The target is a putative pre-16S rRNA nuclease from Pelagibacter ubique: MITIEDFKIKHTNKVRFIGLDLGSKRIGVSICDERQSIATPFKTINKTNTNELIDELKIIIKDNNIGGIIVGNPVNMDGSLGRSAQSVNDVASNISKSIDLPVILWDERLSTVGAFNLSSLLDVNVSKRVKTIDQNAAAFILQGAIDFLNN

The starting binder is an antibody Fv with a heavy and a light chain: VH: EVQLVESGGGLVQPGGSLRLSCAASGFTFSSYYMNWVRQAPGKGLEWVGEIRNKALSYTTHYAESVKGRFTISRDDSKNSLYLQMNSLKTEDTAVYYCARGPEYILGSGPWSDYFDPWGQGTTVTVSS VL: DIVMTQTPLSLSVTPGQPASISCKSSQSLLDSDGKTYLNWVLQKPGQSPQRLIYEVSKRFSGVPDRFSGSGSGTDFTLKISRVEAEDVGVYYCMQSIQHPTFGQGTKLEIK

Predicted structure:
Amino acid sequence: MITIEDFKIKHTNKVRFIGLDLGSKRIGVSICDERQSIATPFKTINKTNTNELIDELKIIIKDNNIGGIIVGNPVNMDGSLGRSAQSVNDVASNISKSIDLPVILWDERLSTVGAFNLSSLLDVNVSKRVKTIDQNAAAFILQGAIDFLNN
Amino acid sequence: EVQLVESGGGLVQPGGSLRLSCAASGFTFSSYYMNWVRQAPGKGLEWVGEIRNKALSYTTHYAESVKGRFTISRDDSKNSLYLQMNSLKTEDTAVYYCARGPEYILGSGPWSDYFDPWGQGTTVTVSS
Amino acid sequence: DIVMTQTPLSLSVTPGQPASISCKSSQSLLDSDGKTYLNWVLQKPGQSPQRLIYEVSKRFSGVPDRFSGSGSGTDFTLKISRVEAEDVGVYYCMQSIQHPTFGQGTKLEIK
């Protein structure tokens, strides 16, 4: 795994990324366009085995020209790593060992801040924008990360 | 019946080594995080370390007091957990318990499941 | 490491009377999943430890309802409404939000 700062230096804008929400029973997958500007919900993976998850991810990567994997990091509000964040880090490490692509942990607290900075300027319906992104937590994660990478 | 039975305790000199075993039965051993917890004579409980299951590449974590000296391993085909203790010190004298942690389920975890069951313990005495 | 601090360290109770044990953690035990990972463990004389309470207030299977847990954040309490002779032992609070750490233990004795 690499830091998002290192990835920002190294990445190219010619590939798509996927976002993963590993913090639920149903694994949310999102995908972005090749310009890395818009994240959308893509798929739900309902596997209980990390090897089956990795096998499914390999198919998605091959079929969609994926050049990076963004994994939501559910750190606690005080910045500490609770049991949920530790579990996600372990799964992300296994993915990184098995898949020859960059795997990046994205601090989920930063996605909320990034999304609201733009919407506060006008009479934009903040509730609708959050709800649209929030229909798939994986898309929210990926959108926050690609917004960071494009700044 | 879910059981954990520790063995391998004994008397050893400071600087010595000892290997503890824990035999598990009555549950799907390979699905669970497994732990060692110790209790020095007349003292409280101290977590020693944890080993995760195969799905998480058997990742291990240790208390700072034993890091670098102790190694946790498991053999899922034998339903067995091990603790290799090297460079033993007198403060390592304790009853060592094998304790079952949570069952790993991808995407959600019963992280509340520390610890059940506990073994009966095996005594390690580090003395000149 | 998260430090768990119990008070009192020793408690002597007349049978049928209530008992209360306090536990404080050096940081919040609330996880991002909305659960609080505070546990209580009982070690009866001459026995291995046994699970008593998890997630602050949930009793493990077979635990009598005279045991109740409460608290939030960093401050937690175990109460026994009417102490019985079988309740003697050492009570530990334990966090499992990270690598588990235990309080010092509270020895409960019958007067």

Numbering runs sequentially along each chain, rather than following an antibody scheme. All structures and binding effects here are computed, and however plausible, none has been measured.

The site centres on a target helix carrying Arg83, Ser87 and Asp90. At the start, target Arg83 forms a salt bridge with heavy Glu50, lies against heavy Trp111 and Tyr114, and hydrogen-bonds to the backbone of the light chain's third binding loop, CDR-L3. Heavy Arg52 pairs with target Asp90. Nearby, CDR-H3 sets heavy Leu106 against target Ile27 and its neighbours, and runs past target Ser24 and Lys25.

## Trial 1: Heavy 101, 110 and 111

Problem: Does changing heavy glycine 101 to alanine, proline 110 to tryptophan and tryptophan 111 to tyrosine leave binding unchanged?

Solution: No, predicted binding probably goes down. Of these CDR-H3 residues, only Trp111 starts with steady contacts, against target Arg83 and Ser87. The variant cannot be placed reliably, so the cause is unclear. The starting design remains the template, the best so far and the base for further replacements.

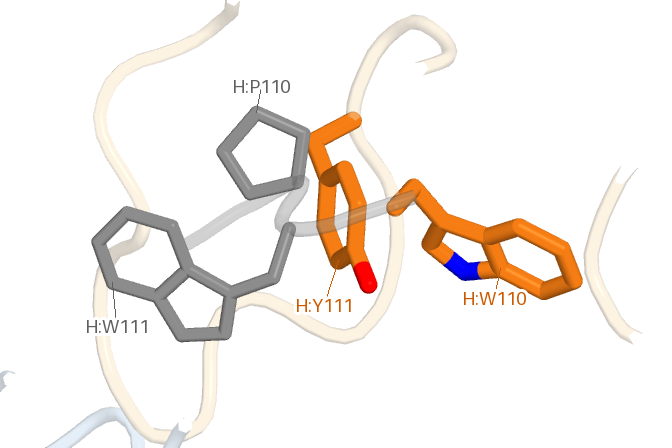
Heavy tryptophan 111 to tyrosine and proline 110 to tryptophan, with the old binder overlaid on the new pose, old side chains gray, new ones orange, and no target residue (otherwise blue) within range. Each close-up shows one of several predicted models, with close polar atoms joined by dashes; the text goes by what most predictions agree on, which may be fewer bonds.

## Trial 2: Heavy 108 and 110

Problem: What is the verdict on heavy serine 108 to tyrosine and proline 110 to serine: tighter, looser or the same?

Solution: Tighter, by prediction, and this becomes the template. Heavy Tyr108 rests against target Lys25 as serine did, perhaps covering more of the lysine's hydrocarbon stem. Heavy 110 still lacks a steady contact. Heavy Leu106 gains target Lys47 and Thr50, while heavy Gly107 loses its backbone bond to target Lys25. Either replacement could be responsible.

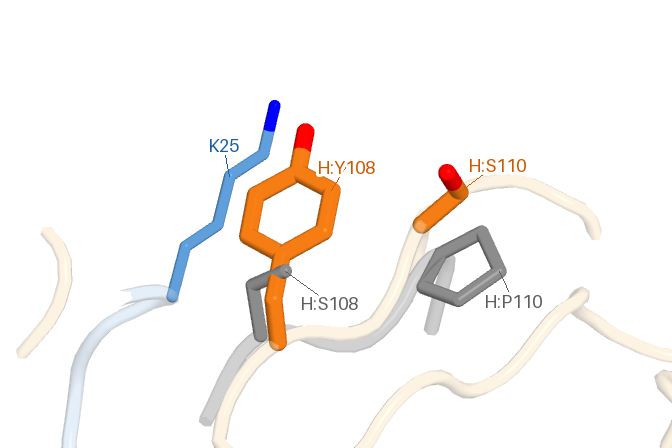
Heavy serine 108 to tyrosine and proline 110 to serine, with target Lys25.

## Trial 3: Heavy 108, 110 and 111

Problem: Would heavy tyrosine 108 to serine, serine 110 to tryptophan and tryptophan 111 to proline tighten or loosen the grip?

Solution: Loosen it slightly, in the model. Heavy Trp110 nestles against target Gly23, Ser84, Ser87 and Val88, and heavy Ser108 trades packing for a backbone bond with target Lys25. But heavy Pro111 gives up the old ring's contacts with target Arg83 and Ser87. Uncovering that arginine may outweigh the gains.

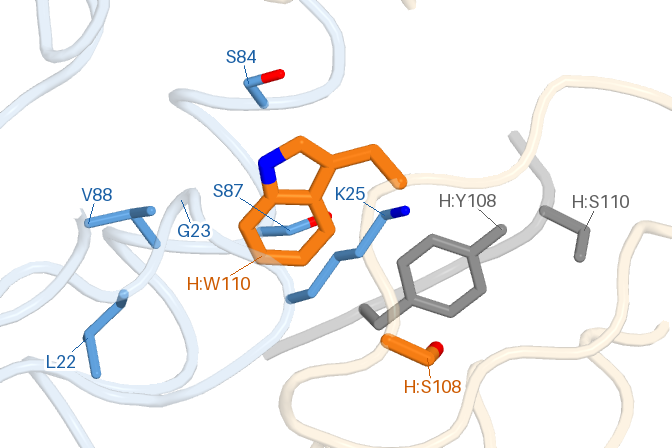
Heavy serine 110 to tryptophan and tyrosine 108 to serine, old binder overlaid on the new pose, with target residues including Gly23, Lys25, Ser84 and Ser87.

## Trial 4: Heavy 107 and 108

Problem: Does changing heavy glycine 107 to asparagine and tyrosine 108 to serine leave binding unchanged?

Solution: Yes, predicted binding is about the same, and the template stays. Where glycine bonded to target Ser24, heavy Asn107 bonds to the backbone of target Leu22 and Ser24 and touches Ile27. Heavy Ser108 only grazes target Lys25, and heavy Glu50 loses its salt bridge. The gains and losses may cancel.

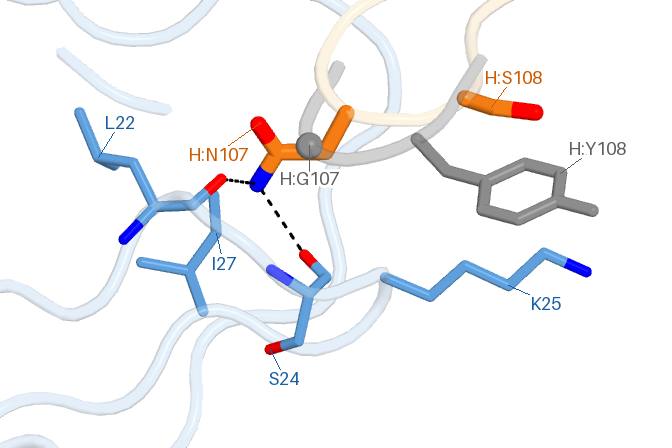
Heavy glycine 107 to asparagine and tyrosine 108 to serine, with target Leu22, Ser24, Lys25 and Ile27.

## Trial 5: Heavy 33, light 28 and 100

Problem: Is binding tighter, looser or the same with heavy tyrosine 33 to glutamine, light serine 28 to asparagine and light proline 100 to glutamate?

Solution: Looser, as computed. Light Glu100 turns a faint contact with target Arg83 into a salt bridge, but heavy Glu50 loses its own, so one acid may simply displace another. Heavy 33 loses its slight touch on that arginine, and light 28 has no steady contact either way.

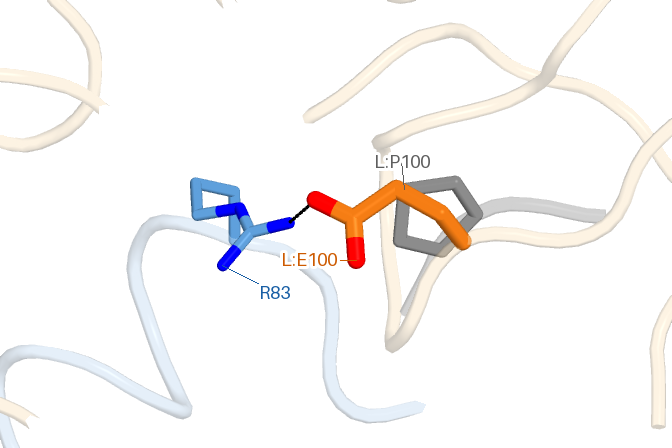
Light proline 100 to glutamate, with target Arg83.

## Trial 6: Heavy 108 to 111

Problem: Would heavy tyrosine 108 to serine, glycine 109 to serine, serine 110 to tryptophan and tryptophan 111 to tyrosine tighten or loosen the grip?

Solution: Tighten it, by prediction, and all four enter the template. Heavy Trp110 takes over from position 111 in covering target Arg83, whose flat, charged end suits an aromatic ring. Heavy Asp113 replaces Glu50 as the salt-bridge partner. Heavy Ser108 merely brushes target Lys25, and heavy Ser109 and Tyr111 make no steady contact.

Trial 1 also has heavy Trp110 and Tyr111, which casts suspicion on its Ala101, although position 109 differs too.

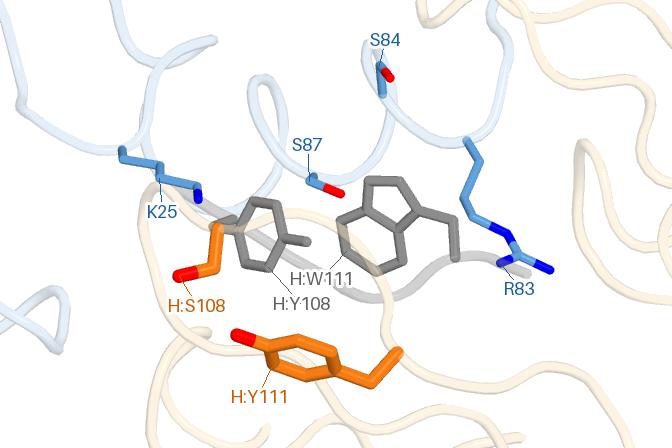
Heavy tyrosine 108 to serine and tryptophan 111 to tyrosine, with target Lys25, Arg83, Ser84 and Ser87.

## Trial 7: Heavy 114 and light 33

Problem: Is binding unchanged by heavy tyrosine 114 to isoleucine and light aspartate 33 to serine?

Solution: No, predicted binding falls sharply. In the template, heavy Tyr114 lies against target Arg83, and light Asp33 skims target Ser84. Branched isoleucine may be a poor substitute for a flat ring, but without a dependable pose neither replacement can be singled out.

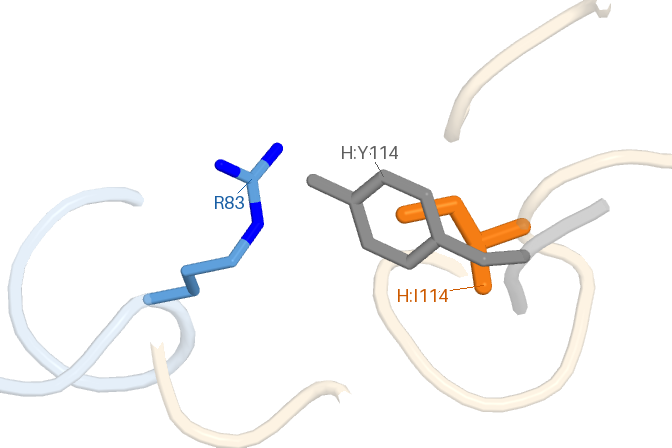
Heavy tyrosine 114 to isoleucine, old binder overlaid on the new pose, with target Arg83.

## Trial 8: Heavy 109 and light 96

Problem: What is the verdict on heavy serine 109 to glycine and light serine 96 to aspartate: tighter, looser or the same?

Solution: Looser, in the model. Light 96 goes from grazing target Arg83 to forming a salt bridge and a backbone hydrogen bond with it, while light Asp31 stops packing there. Heavy 109 still has no steady contact. With the arginine already paired, another acid may not repay the cost of shedding its water.

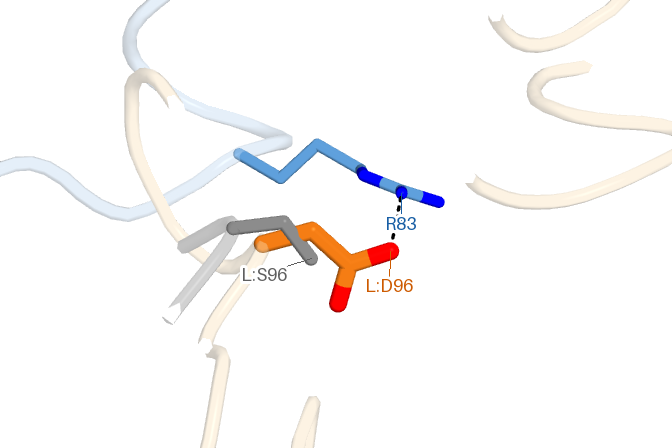
Light serine 96 to aspartate, with target Arg83.

## Trial 9: Heavy 102 and 109

Problem: Would heavy proline 102 to aspartate and serine 109 to glycine tighten or loosen the grip?

Solution: Loosen it, the prediction says. Heavy Asp102 forms a salt bridge with target Arg83, which proline hardly reached, but heavy Asp113 and Tyr114 lose their hold on it. Heavy 109 stays out of steady contact. The acids appear to compete, and removing proline may also slacken CDR-H3.

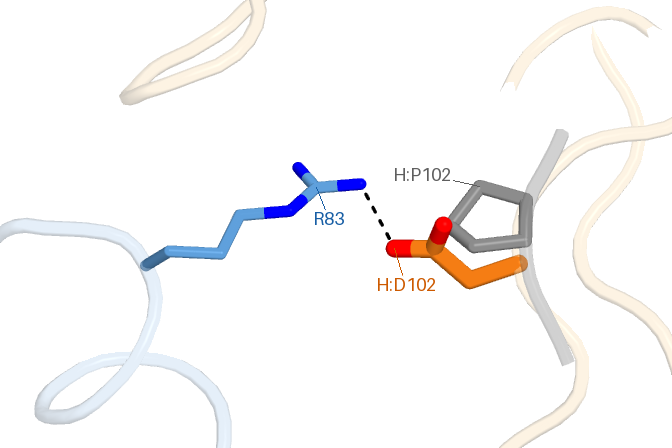
Heavy proline 102 to aspartate, old binder overlaid on the new pose, with target Arg83.

## Trial 10: Heavy 33 and 109

Problem: Does changing heavy tyrosine 33 to phenylalanine and serine 109 to glycine leave binding unchanged?

Solution: No, predicted binding goes up, and both join the template. Heavy Tyr33, in CDR-H1, only brushed target Ser87, and neither new residue makes a steady contact, so the effect looks indirect. Heavy Ser57, Thr59 and Trp110 gain hydrogen bonds to target Asn51, Asn94 and the Arg83 backbone respectively, although heavy Tyr114 and light Asp31 stop packing against that arginine.

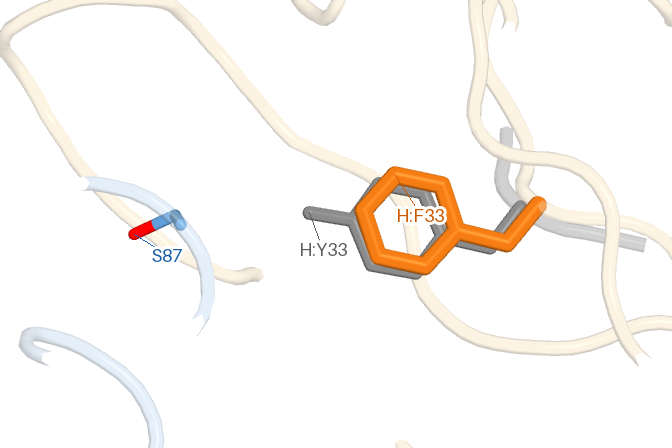
Heavy tyrosine 33 to phenylalanine, with target Ser87.

## Trial 11: Heavy 31 and 117

Problem: Is binding tighter, looser or the same with heavy serine 31 to aspartate and proline 117 to tyrosine?

Solution: About the same, as computed, so the template is kept. Neither position steadily touches the target before or after, which may explain why such different chemistry matters so little.

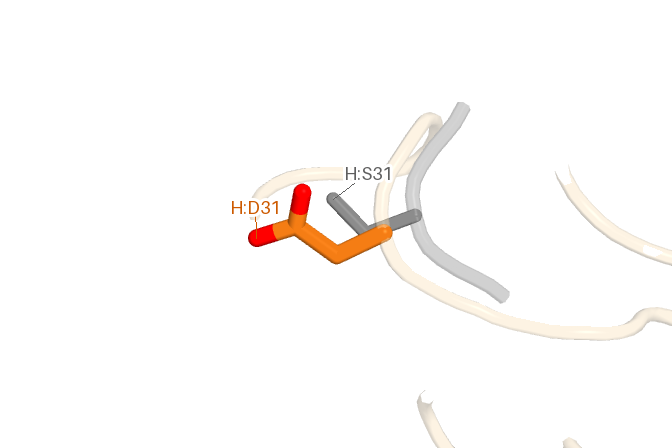
Heavy serine 31 to aspartate, with no target residue near enough to draw.

## Trial 12: Light 99

Problem: Would light histidine 99 to phenylalanine tighten or loosen the grip?

Solution: Loosen it, by prediction. Either ring at this CDR-L3 position only skims target Gln86. Elsewhere, hydrogen bonds to target Gln86 and Arg83 appear, while others to Asn51 and Asn76 vanish. The contacts offer no clear cause, though the smaller, polar histidine may support the loop's shape.

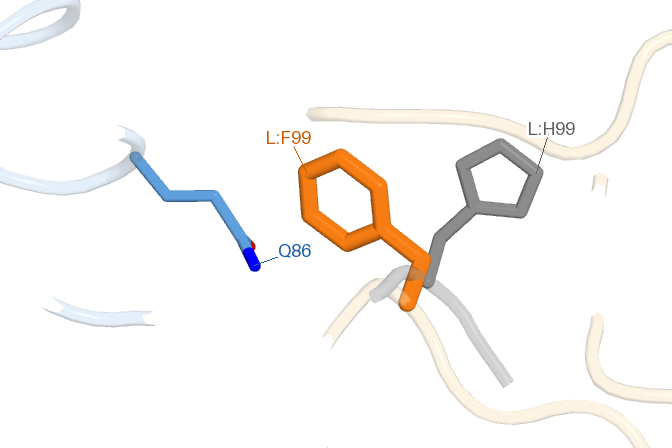
Light histidine 99 to phenylalanine, with target Gln86.

## Trial 13: Heavy 104 and light 37

Problem: Is binding unchanged by heavy tyrosine 104 to asparagine and light tyrosine 37 to aspartate?

Solution: No, modelled binding drops steeply, and no reliable pose emerges. In the template, heavy Tyr104 presses against target Ser87 and light Tyr37 against target Arg83. Short polar side chains probably cannot fill the space these rings leave, though either loss could dominate.

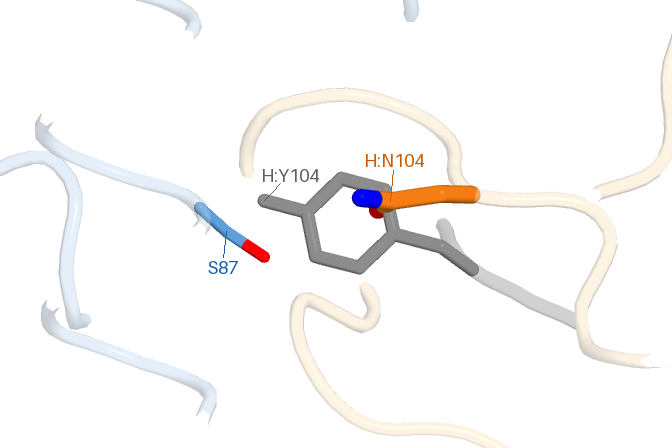
Heavy tyrosine 104 to asparagine, with target Ser87.

## Trial 14: Heavy 33 and light 99

Problem: What is the verdict on heavy phenylalanine 33 to tyrosine and light histidine 99 to phenylalanine: tighter, looser or the same?

Solution: Looser, in the model. Heavy 33 has no steady contact either way, and light 99 loses its faint touch on target Gln86. Heavy Leu56 and Thr59 lose contacts along the target helix. Light Phe99 is already unfavorable alone, so the restored tyrosine's share is uncertain.

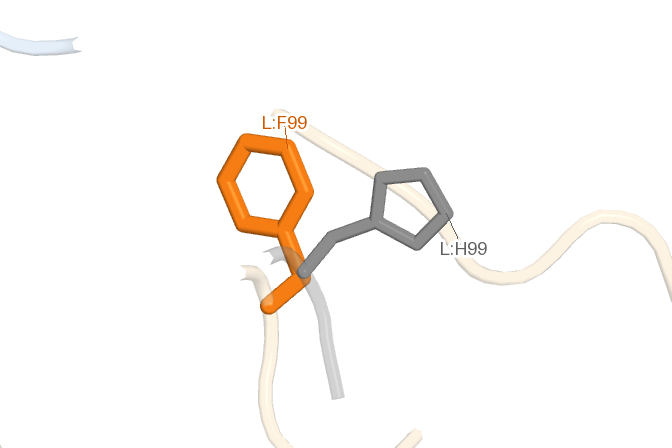
Light histidine 99 to phenylalanine, with no target residue near enough to draw.

## What this target wants

The best design comes from trial 10, and is predicted to bind far better than the start: VH: EVQLVESGGGLVQPGGSLRLSCAASGFTFSSYFMNWVRQAPGKGLEWVGEIRNKALSYTTHYAESVKGRFTISRDDSKNSLYLQMNSLKTEDTAVYYCARGPEYILGSGWYSDYFDPWGQGTTVTVSS VL: DIVMTQTPLSLSVTPGQPASISCKSSQSLLDSDGKTYLNWVLQKPGQSPQRLIYEVSKRFSGVPDRFSGSGSGTDFTLKISRVEAEDVGVYYCMQSIQHPTFGQGTKLEIK

Its net replacements are heavy tyrosine 33 to phenylalanine, proline 110 to tryptophan and tryptophan 111 to tyrosine. Its interface is modelled with moderate confidence.

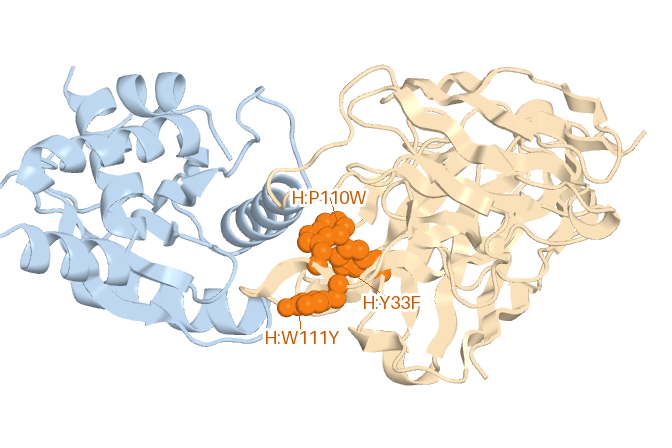
The final complex, with the target pale blue, the binder pale orange and side chains that differ from the start as orange spheres.

The predictions favor surrounding target Arg83 with aromatic rings, here heavy Trp110 and light Tyr37, and a well-placed acid, heavy Asp113. Along the helix, they favor a ring at heavy 104 against target Ser87, a positive heavy Arg52 opposite target Asp90, and small hydroxyl side chains at heavy 57 and 59 for target Asn51 and Asn94. At the edges, hydrophobic heavy Leu106 meets target Ile27, and polar light Asp31 and Ser32 bond to target Asn76.

They disfavor phenylalanine at light 99 and, judging from combined replacements, extra acids around target Arg83, even when these form salt bridges. The largest predicted losses come in variants that strip rings from heavy 114, or from heavy 104 and light 37, so those tyrosines are best kept.